# A nanobody against an SCP2 sterol-binding domain

A glutamate projecting from a helix, close to small alanines and a short strand, was the most distinctive residue of this binding site. The target was an SCP2 sterol-binding domain-containing protein from Acidithiobacillus, possibly a single domain of it, and the binder was a nanobody.

Target sequence: MERFLSIPWMEAYAAHCSADEALAAALKGFNASIEYGWLDTDYPNVYLTLVNGLPHGVTETLPKKAQLRVHASRETWMRIHQRELSGKKAFLTQQLQFRGSMLTLLKYMDPFNATFRRMGDIPANF

Starting nanobody: DVQLVESGGGLVQPGGSLRLSCAASESIAGIFFMAWYRQGPGEQRELVAVIFSSGSLHYADSVKGRFTISRDNAKNMVYLLMSNLRPEDTAVYYCNRARENPWGQGTQVTVSS

Structure prediction before any mutation:
């Protein structure tokens, strides 16, 4: 069992999401690196790079073109992972802090919310 | 486009073993991950096993401890060693690079007495 948002955890999560045909179709056209991070824990950020909605890499090194950032407390990430709190609700209540293009977030809100729900499919330590 | 050709399927009795092969037309060394998927009759295609460029592996719960994914970058090959096969493993097996390729013909695995 890997730590939440570690490289091996994110690799398994990305492969898992890419196997969902409906989710992959909803993410077509999305090209960015996403920074996943912590508000209250000294763990490193992890970056998932998507090309046309498909995973192309996971790193802890800041990509030159990282455009979207999502950060939450350990407790908020645990609640999202346990499906006690949706990603959309966490964003709207400011428990999940987003930085990046709001137009992009709104365009892809539904598939992003689905990816947050999928986090619970991959076991994790916190 | 990278062409991927699956082979090695067949009819096997429960408890048996098979090794599937996936031949790639180009280098796979830099590809983020290669994976095996399977599709049983009337079912959706599901992820079975993943090998990442980092060397990390991931398996579906239903095959953990029985299946082993590996690759040979020099030969542009990905393998799936299947052991202790069960009737529920019956499916067409496909390989792909993170779903970036069109699906190939696959290779049929049938586990039956």
């Amino acid at each position: 069992m890997e730590r939440f948002l570690s490289i091996p955890w994110m690799e398994a999560y990305a492969a898992h999401c890419s196997a969902d045909e409906a989710l992959a179709a909803a993410l077509k056209g999305f090209n960015a690196s996403i920074e996943y991070g912590w508000l209250d824990t000294d763990y490193p950020n992890v970056y998932l790079t998507l090309v046309n909605g498909l995973p192309h890499g996971v790193t802890e090194t800041l990509p030159k073109k990282a455009q979207l950032r999502v950060h939450a407390s350990r407790e908020t990430w645990m609640r999202i992972h346990q499906r006690e709190l949706s990603g959309k609700k966490a964003f709207l209540t400011q428990q999940l802090q987003f930085r990046g293009s709001m137009l992009t977030l709104l365009k892809y809100m539904d598939p992003f919310n689905a990816t947050f729900r999928r986090m619970g499919d991959i076991p994790a330590n916190f | 486009d990278v062409q991927l050709v699956e082979s090695g399927g067949g009819l096997v009795q429960p408890g048996g073993s098979l090794r599937l092969s996936c031949a790639a037309s180009e280098s796979i060394a830099g590809i983020f991950f290669m994976a095996w998927y399977r599709q049983g009759p009337g079912e959706q295609r599901e992820l079975v096993a993943v090998i990442f460029s980092s060397g990390s592996l991931h398996y579906a719960d239903s095959v953990k401890g029985r299946f082993t994914i590996s690759r040979d970058n020099a030969k542009n090959m990905v393998y799936l060693l299947m052991s202790n096969l069960r009737p529920e493993d019956t499916a067409v097996y496909y390989c792909n690079r993170a779903r970036e390729n069109p699906w190939g013909q696959g290779t049929q695995v049938t586990v039956s007495s």

All structures, and all judgements of whether binding rose, fell or held, were computed rather than measured. Numbering runs sequentially along each chain and follows no antibody scheme.

The glutamate, target E11, accepted hydrogen bonds from binder S54 and S56 and was flanked by binder F32 and F52. Binder F33, L47, V50 and F52 surrounded target A15, while CDR3 reached target E21 and the strand carrying L54 and H56. Each variant was built on the best design so far and compared with it.

## 1. S56A, A98G and E100D

In CDR2, binder S56 hydrogen-bonded to target E11. In CDR3, A98 grazed target L54 and P55, and E100 lay against target L54 and H56, hydrogen-bonding to the latter. Predicted binding deteriorated sharply with the three substitutions. A56 had no hydroxyl to offer, G98 only brushed L54, and the shorter D100 no longer reached H56. The missing hydrogen bonds were a likely cause.

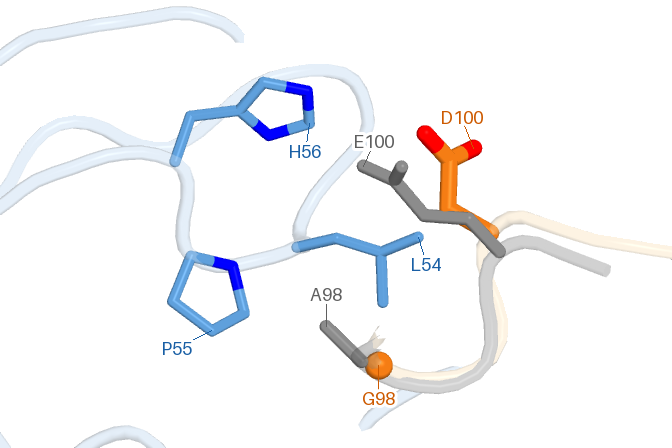
E100D and A98G near target L54, P55 and H56, with old side chains gray, new ones orange and target residues blue. In every panel, a dashed line is a polar contact in that particular model; the text counts only contacts that most of the models share.

## 2. F33L and V50I

Binder F33 in CDR1 and V50 in CDR2 both rested on target A15. This variant was predicted to lose much of its affinity, and no reliable bound arrangement emerged. Alanine's small methyl group allows close approach, so removing a ring while enlarging its neighbour may have spoiled a snug fit.

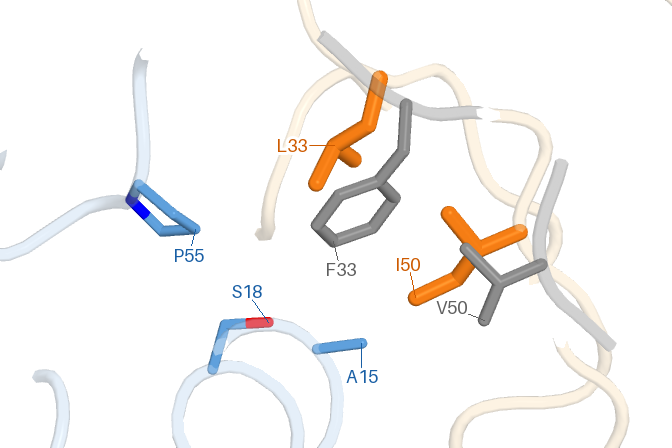
F33L and V50I near target A15, S18 and P55.

## 3. S56N, H58Y and R99G

Binder S56 bonded to target E11, and H58 touched target A12. Binder R99 lay along target S18, A19 and E21, forming a hydrogen bond to the S18 backbone and a salt bridge with E21. The substitutions yielded a binder expected to grip more firmly, and all three were carried forward.

N56 preserved the bond to E11, and Y58 extended from A12 to target I122. G99 gave up the arginine's contacts and merely skimmed target L54, while binder E100 kept its hydrogen bond to target H56 but no longer packed against it. The tyrosine's wider nonpolar contact may have helped, as may a more flexible CDR3. The salt bridge appeared dispensable in this combination.

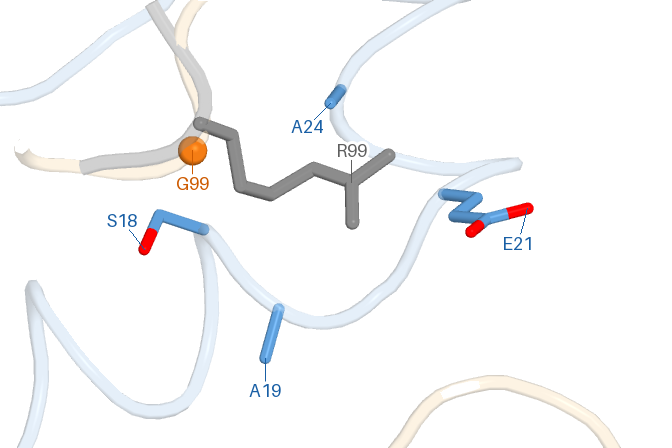
R99G near target S18, A19, E21 and A24.

## 4. F52Y and Y58H

Binder F52 in CDR2 covered target E11 and A15, while Y58 spanned target A12 and I122. According to the model, adding a hydroxyl at 52 and restoring histidine at 58 greatly decreased binding. The complex could not be placed with confidence. The hydroxyl may have lacked room, and histidine had not reached I122 in the starting design.

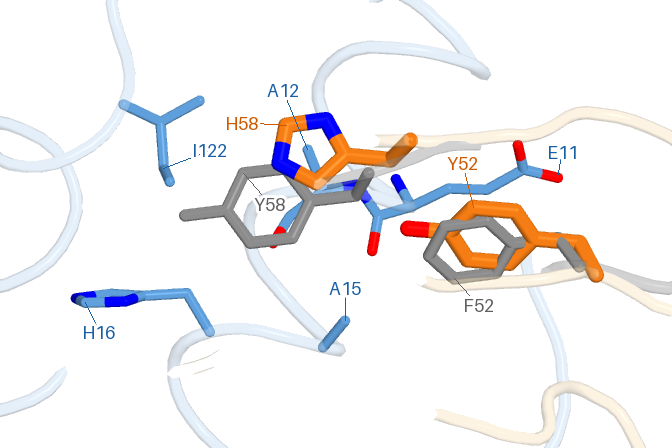
F52Y and Y58H near target E11, A12, A15, H16 and I122.

## 5. F52Q and E100R

Binder F52 lay over target E11 and A15, and E100 hydrogen-bonded to target H56. The computed result was a steep fall in binding, with no dependable docking position. Glutamine lacks a flat nonpolar face, and arginine replaces a hydrogen-bond acceptor with a positively charged donor, so both contacts may have suffered.

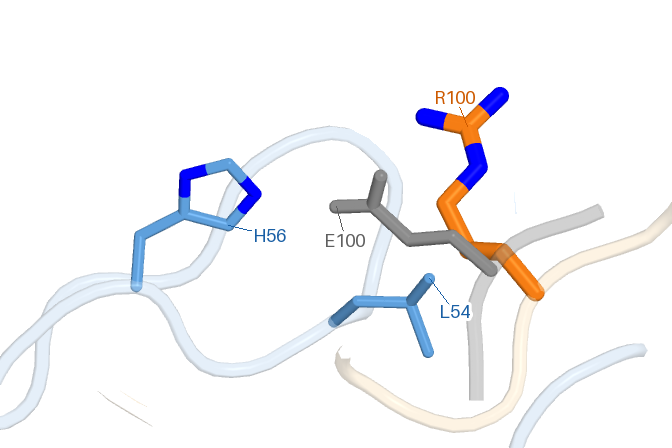
E100R near target L54 and H56, with the variant laid onto the earlier design's pose.

## 6. F52W, S54E and G99T

Binder F52 contacted target E11 and A15, S54 bonded to E11, and G99 lightly touched target L54. The variant was expected to lose affinity heavily, and its placement was uncertain. Tryptophan may have crowded the helix, and a glutamate at 54 could have repelled target E11.

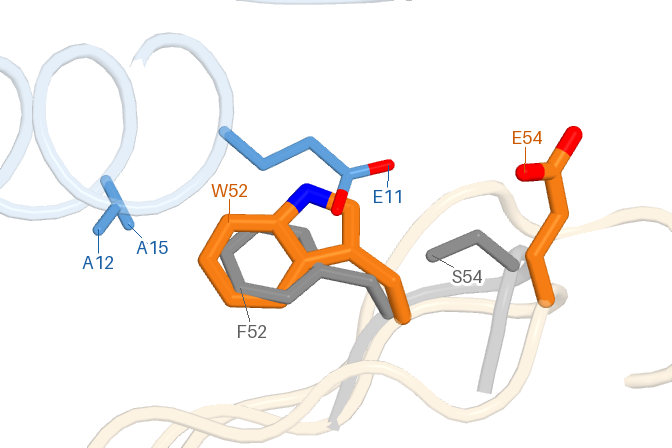
F52W and S54E near target E11, A12 and A15, overlaid on the earlier design's pose.

## 7. F52L and S54R

Both original binder residues met target E11, F52 through its ring and S54 through its hydroxyl, and F52 also touched target A15. Their replacement gave a far looser predicted grip and no trustworthy complex. Although arginine can pair with glutamate, it may have been too long for a space suited to serine, and leucine offered less surface than the ring.

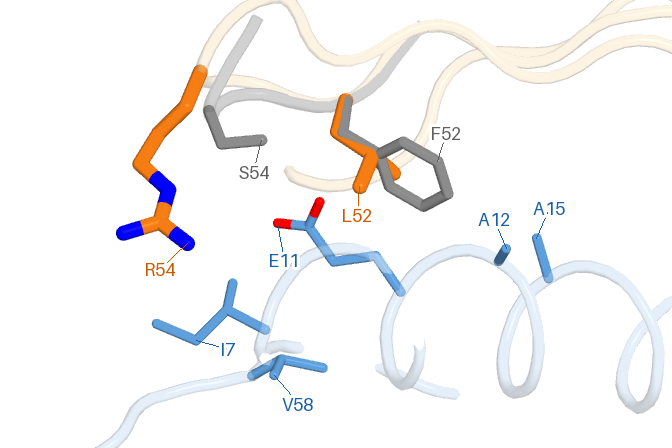
F52L and S54R near target I7, E11, A12, A15 and V58, superimposed on the earlier design's pose.

## 8. F32Y and A98V

Binder F32 in CDR1 bridged target E11 and the strand from P55 to V58, while A98 grazed target L54 and P55. In the model, these substitutions weakened binding markedly.

Y32 hydrogen-bonded to E11 but lost target V58, and V98 made only glancing contacts. Binder Y37 gained a bond to the target A15 backbone and, with binder W103, met target A19. Meanwhile binder S54 lost its bond to E11, F52 left A15, and L47 left A19. The nanobody seemed to have shifted, gaining new bonds at the expense of a better fit.

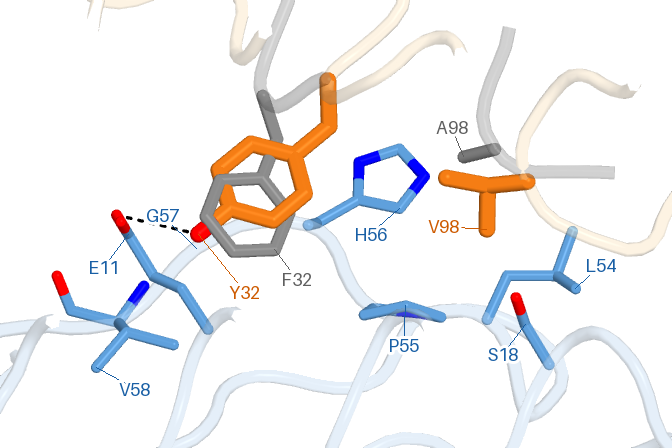
F32Y and A98V near target E11, S18 and L54 through V58.

## 9. F32L, N56Y and Y58I

Binder F32 joined target E11 to the strand, N56 bonded to E11, and Y58 covered target A12 and I122. Predicted binding dropped severely, and no clear binding mode remained. Two rings had given way to smaller aliphatic groups and a compact donor to a bulky one, any of which could have been responsible.

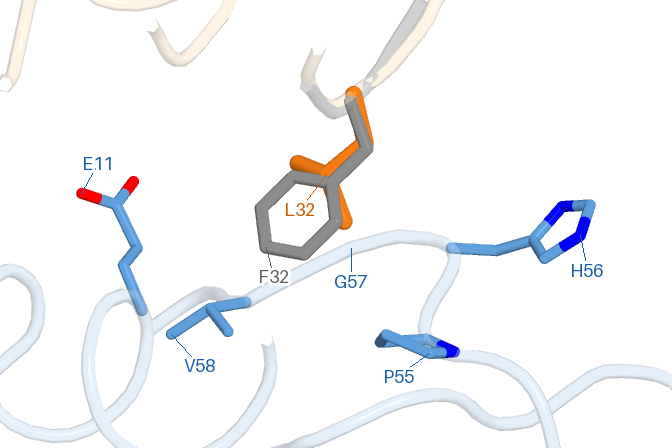
F32L near target E11 and P55 through V58, laid onto the earlier design's pose.

## 10. F33P, Y58V and A98G

Binder F33 rested on target A15, Y58 reached target A12 and I122, and A98 brushed the target strand. This variant was computed to have much lower affinity, without a convincing pose. All three substitutions removed side-chain bulk, and proline may also have distorted CDR1.

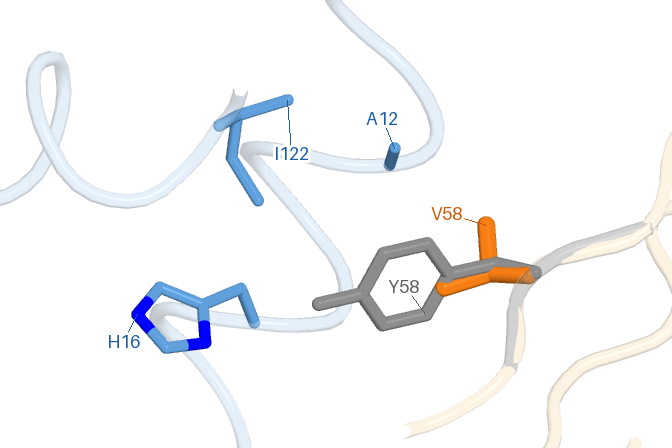
Y58V near target A12, H16 and I122, overlaid on the earlier design's pose.

## 11. I31V and A98N

Binder I31 in CDR1 had no steady target contact, and A98 only skimmed target L54 and P55. The pair yielded a firmer predicted grip, and both joined the best design so far. V31 still made no steady contact, while N98 added a faint touch on target H56. These contacts did not explain the gain, although an effect on loop shape was possible.

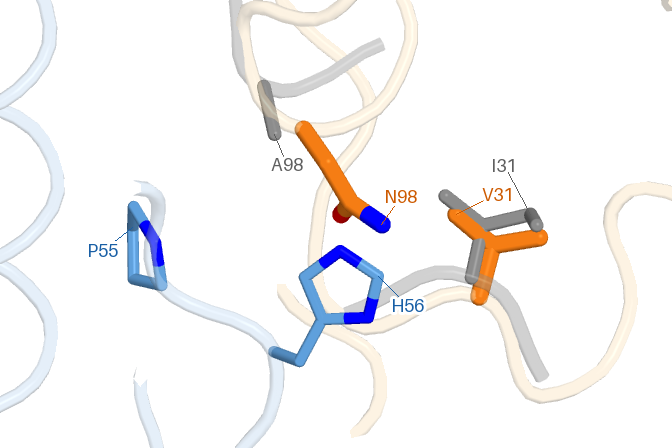
A98N and I31V, shown with target P55 and H56.

## 12. F32L, G99S and E100I

Binder F32 spanned target E11 and the strand, G99 grazed target L54, and E100 lay against L54 while bonding to target H56. The model indicated a large decrease in binding and left the orientation unresolved. Isoleucine cannot make that side-chain hydrogen bond, and losing the ring at 32 may have further loosened the hold on the strand.

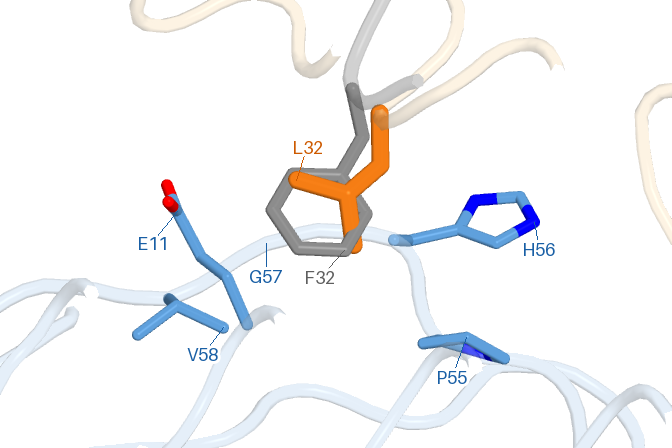
F32L near target E11, P55, H56, G57 and V58.

## 13. F52E and E100S

Binder F52 covered target E11 and A15, and E100 engaged target L54 and H56. Computed binding deteriorated greatly, with no credible complex. A carboxylate at 52 would probably have been unfavorable beside E11, and serine was probably too short to reach H56.

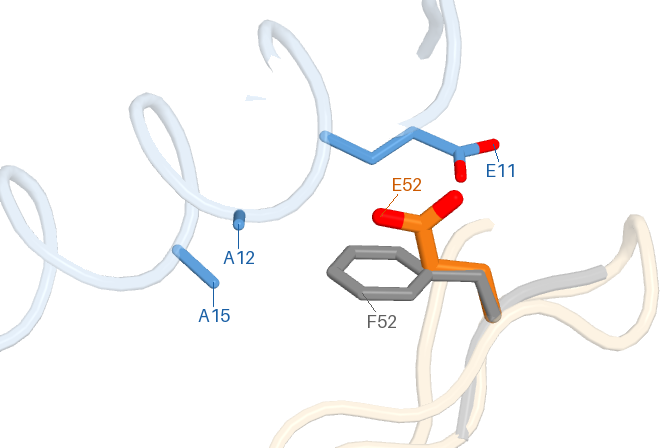
F52E near target E11, A12 and A15, superimposed on the earlier design's pose.

## 14. F32Y, Y58E and E100Y

Binder F32 and E100 both contacted the target strand, F32 also met target E11, and Y58 lay across target A12 and I122. A major loss of affinity was predicted, and the nanobody had no well-defined position. Glutamate at 58 was likely a poor partner for nonpolar residues, and either new tyrosine could have disturbed the fit along the strand.

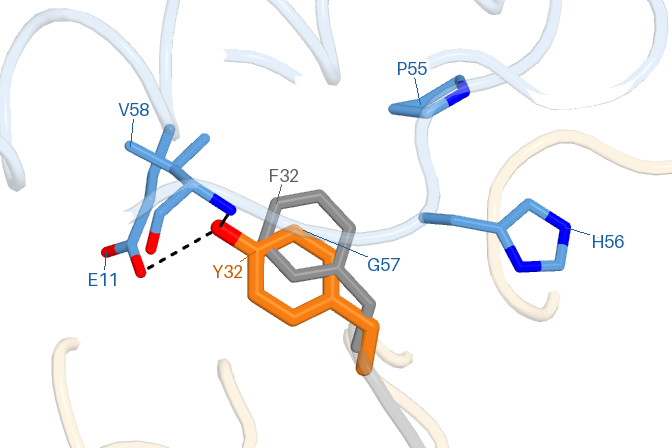
F32Y near target E11 and P55 through V58.

## 15. F33P, N98F and E100L

Binder F33 touched target A15, N98 brushed target L54 through H56, and E100 bonded to H56. The resulting binder was expected to hold far less firmly and could not be docked reliably. Leucine removed a hydrogen-bonding group, phenylalanine may have crowded the strand, and proline may have bent CDR1.

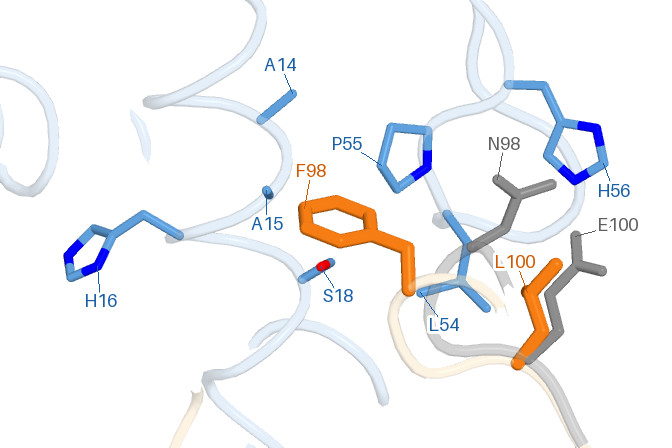
N98F and E100L near target A15, S18 and L54 through H56, laid onto the earlier design's pose.

## 16. F52W, S54G and Y58F

Binder F52 lay against target E11 and A15, S54 bonded to E11, and Y58 contacted target A12 and I122. According to the model, binding fell substantially and the pose became uncertain. Keeping aromatic residues at 52 and 58 was not enough, perhaps because of tryptophan's bulk or the loss of the hydroxyls at 54 and 58.

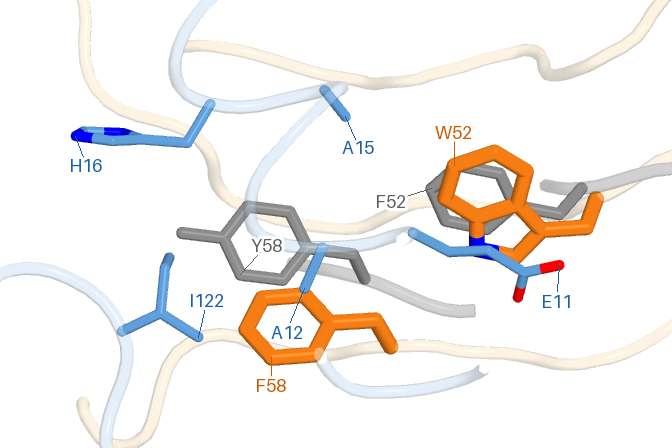
F52W and Y58F near target E11, A12, A15, H16 and I122.

## 17. N56S and Y58F

Binder N56 hydrogen-bonded to target E11, and Y58 bridged target A12 and I122. Predicted binding declined steeply. S56 retained the bond, but F58 touched only A12. New framework contacts, from binder Y37 to target A19, binder L47 to target H16, and a salt bridge from binder R45 to target E21, did not compensate. The tyrosine hydroxyl may have provided the reach to I122, although the change at 56 could also have mattered.

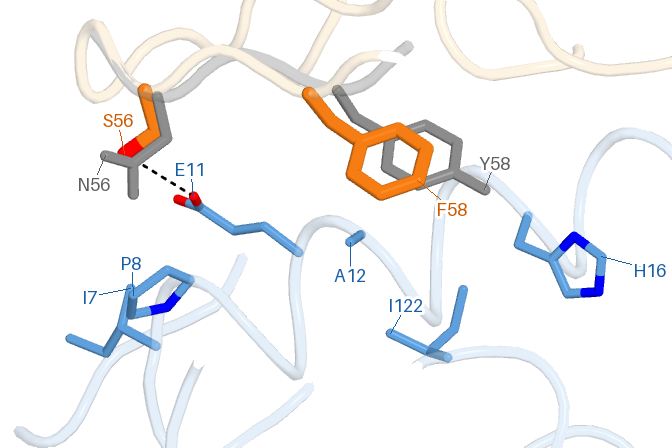
Y58F and N56S near target P8, E11, A12, H16 and I122.

## 18. F32L and Y58M

Binder F32 linked target E11 with P55 through V58, and Y58 linked target A12 with I122. This variant was modelled as having much weaker affinity. L32 kept the strand but lost E11, and M58 kept A12 but lost I122, while binder F33 gained target P55. Nonpolar character alone seemed insufficient, since each ring had joined separate parts of the target.

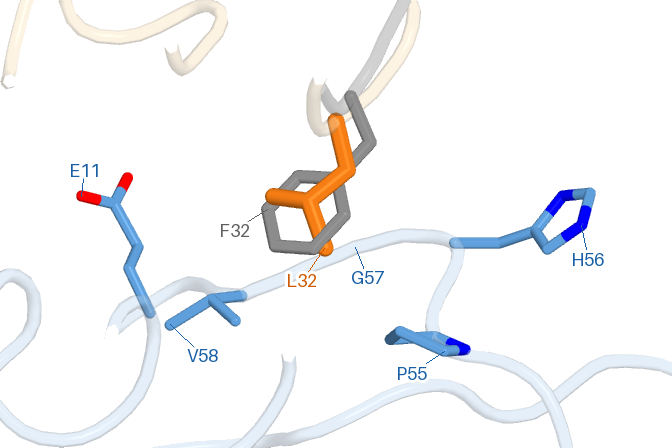
F32L near target E11, P55, H56, G57 and V58.

## What the target wants from a binder

The best design overall was variant 11, carrying I31V, S56N, H58Y, A98N and R99G. It had a confidently modelled interface and was predicted to bind far better than the starting nanobody.

Final nanobody: DVQLVESGGGLVQPGGSLRLSCAASESIAGVFFMAWYRQGPGEQRELVAVIFSSGNLYYADSVKGRFTISRDNAKNMVYLLMSNLRPEDTAVYYCNRNGENPWGQGTQVTVSS

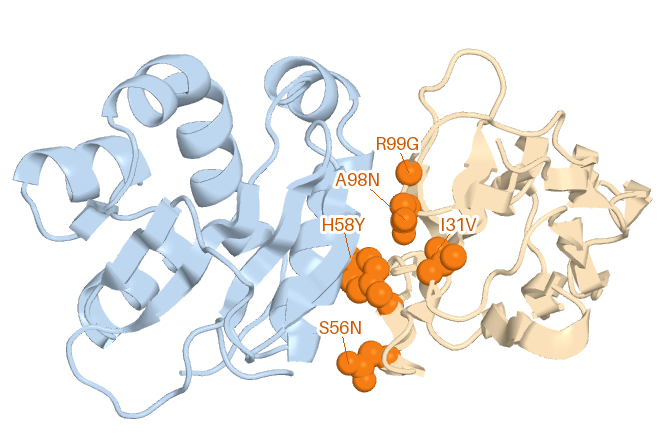
The whole final complex, with the target pale blue, the binder pale orange and side chains that differ from the start as orange spheres.

Because substitutions always came in groups, preferences at individual positions remain inferences. The predictions favored phenylalanine at binder position 32, bridging target E11 and the strand, and at 52, covering E11 and A15. Binder F33, L47 and V50 completed a nonpolar enclosure around A15. Compact, neutral donors, serine at 54 and asparagine at 56, suited E11. Tyrosine at 58 reached both target A12 and I122, and glutamate at 100 had the length to bond to target H56. Valine at 31, asparagine at 98 and glycine at 99 accompanied predicted gains despite little or no contact.

The predictions argued against replacing the interface rings, even with similar ones, placing charged side chains beside target E11, introducing proline at binder position 33, or shortening or otherwise replacing binder E100. A salt bridge to target E21 appeared unnecessary, and extra framework contacts did not make up for losses around target E11, A15 and I122.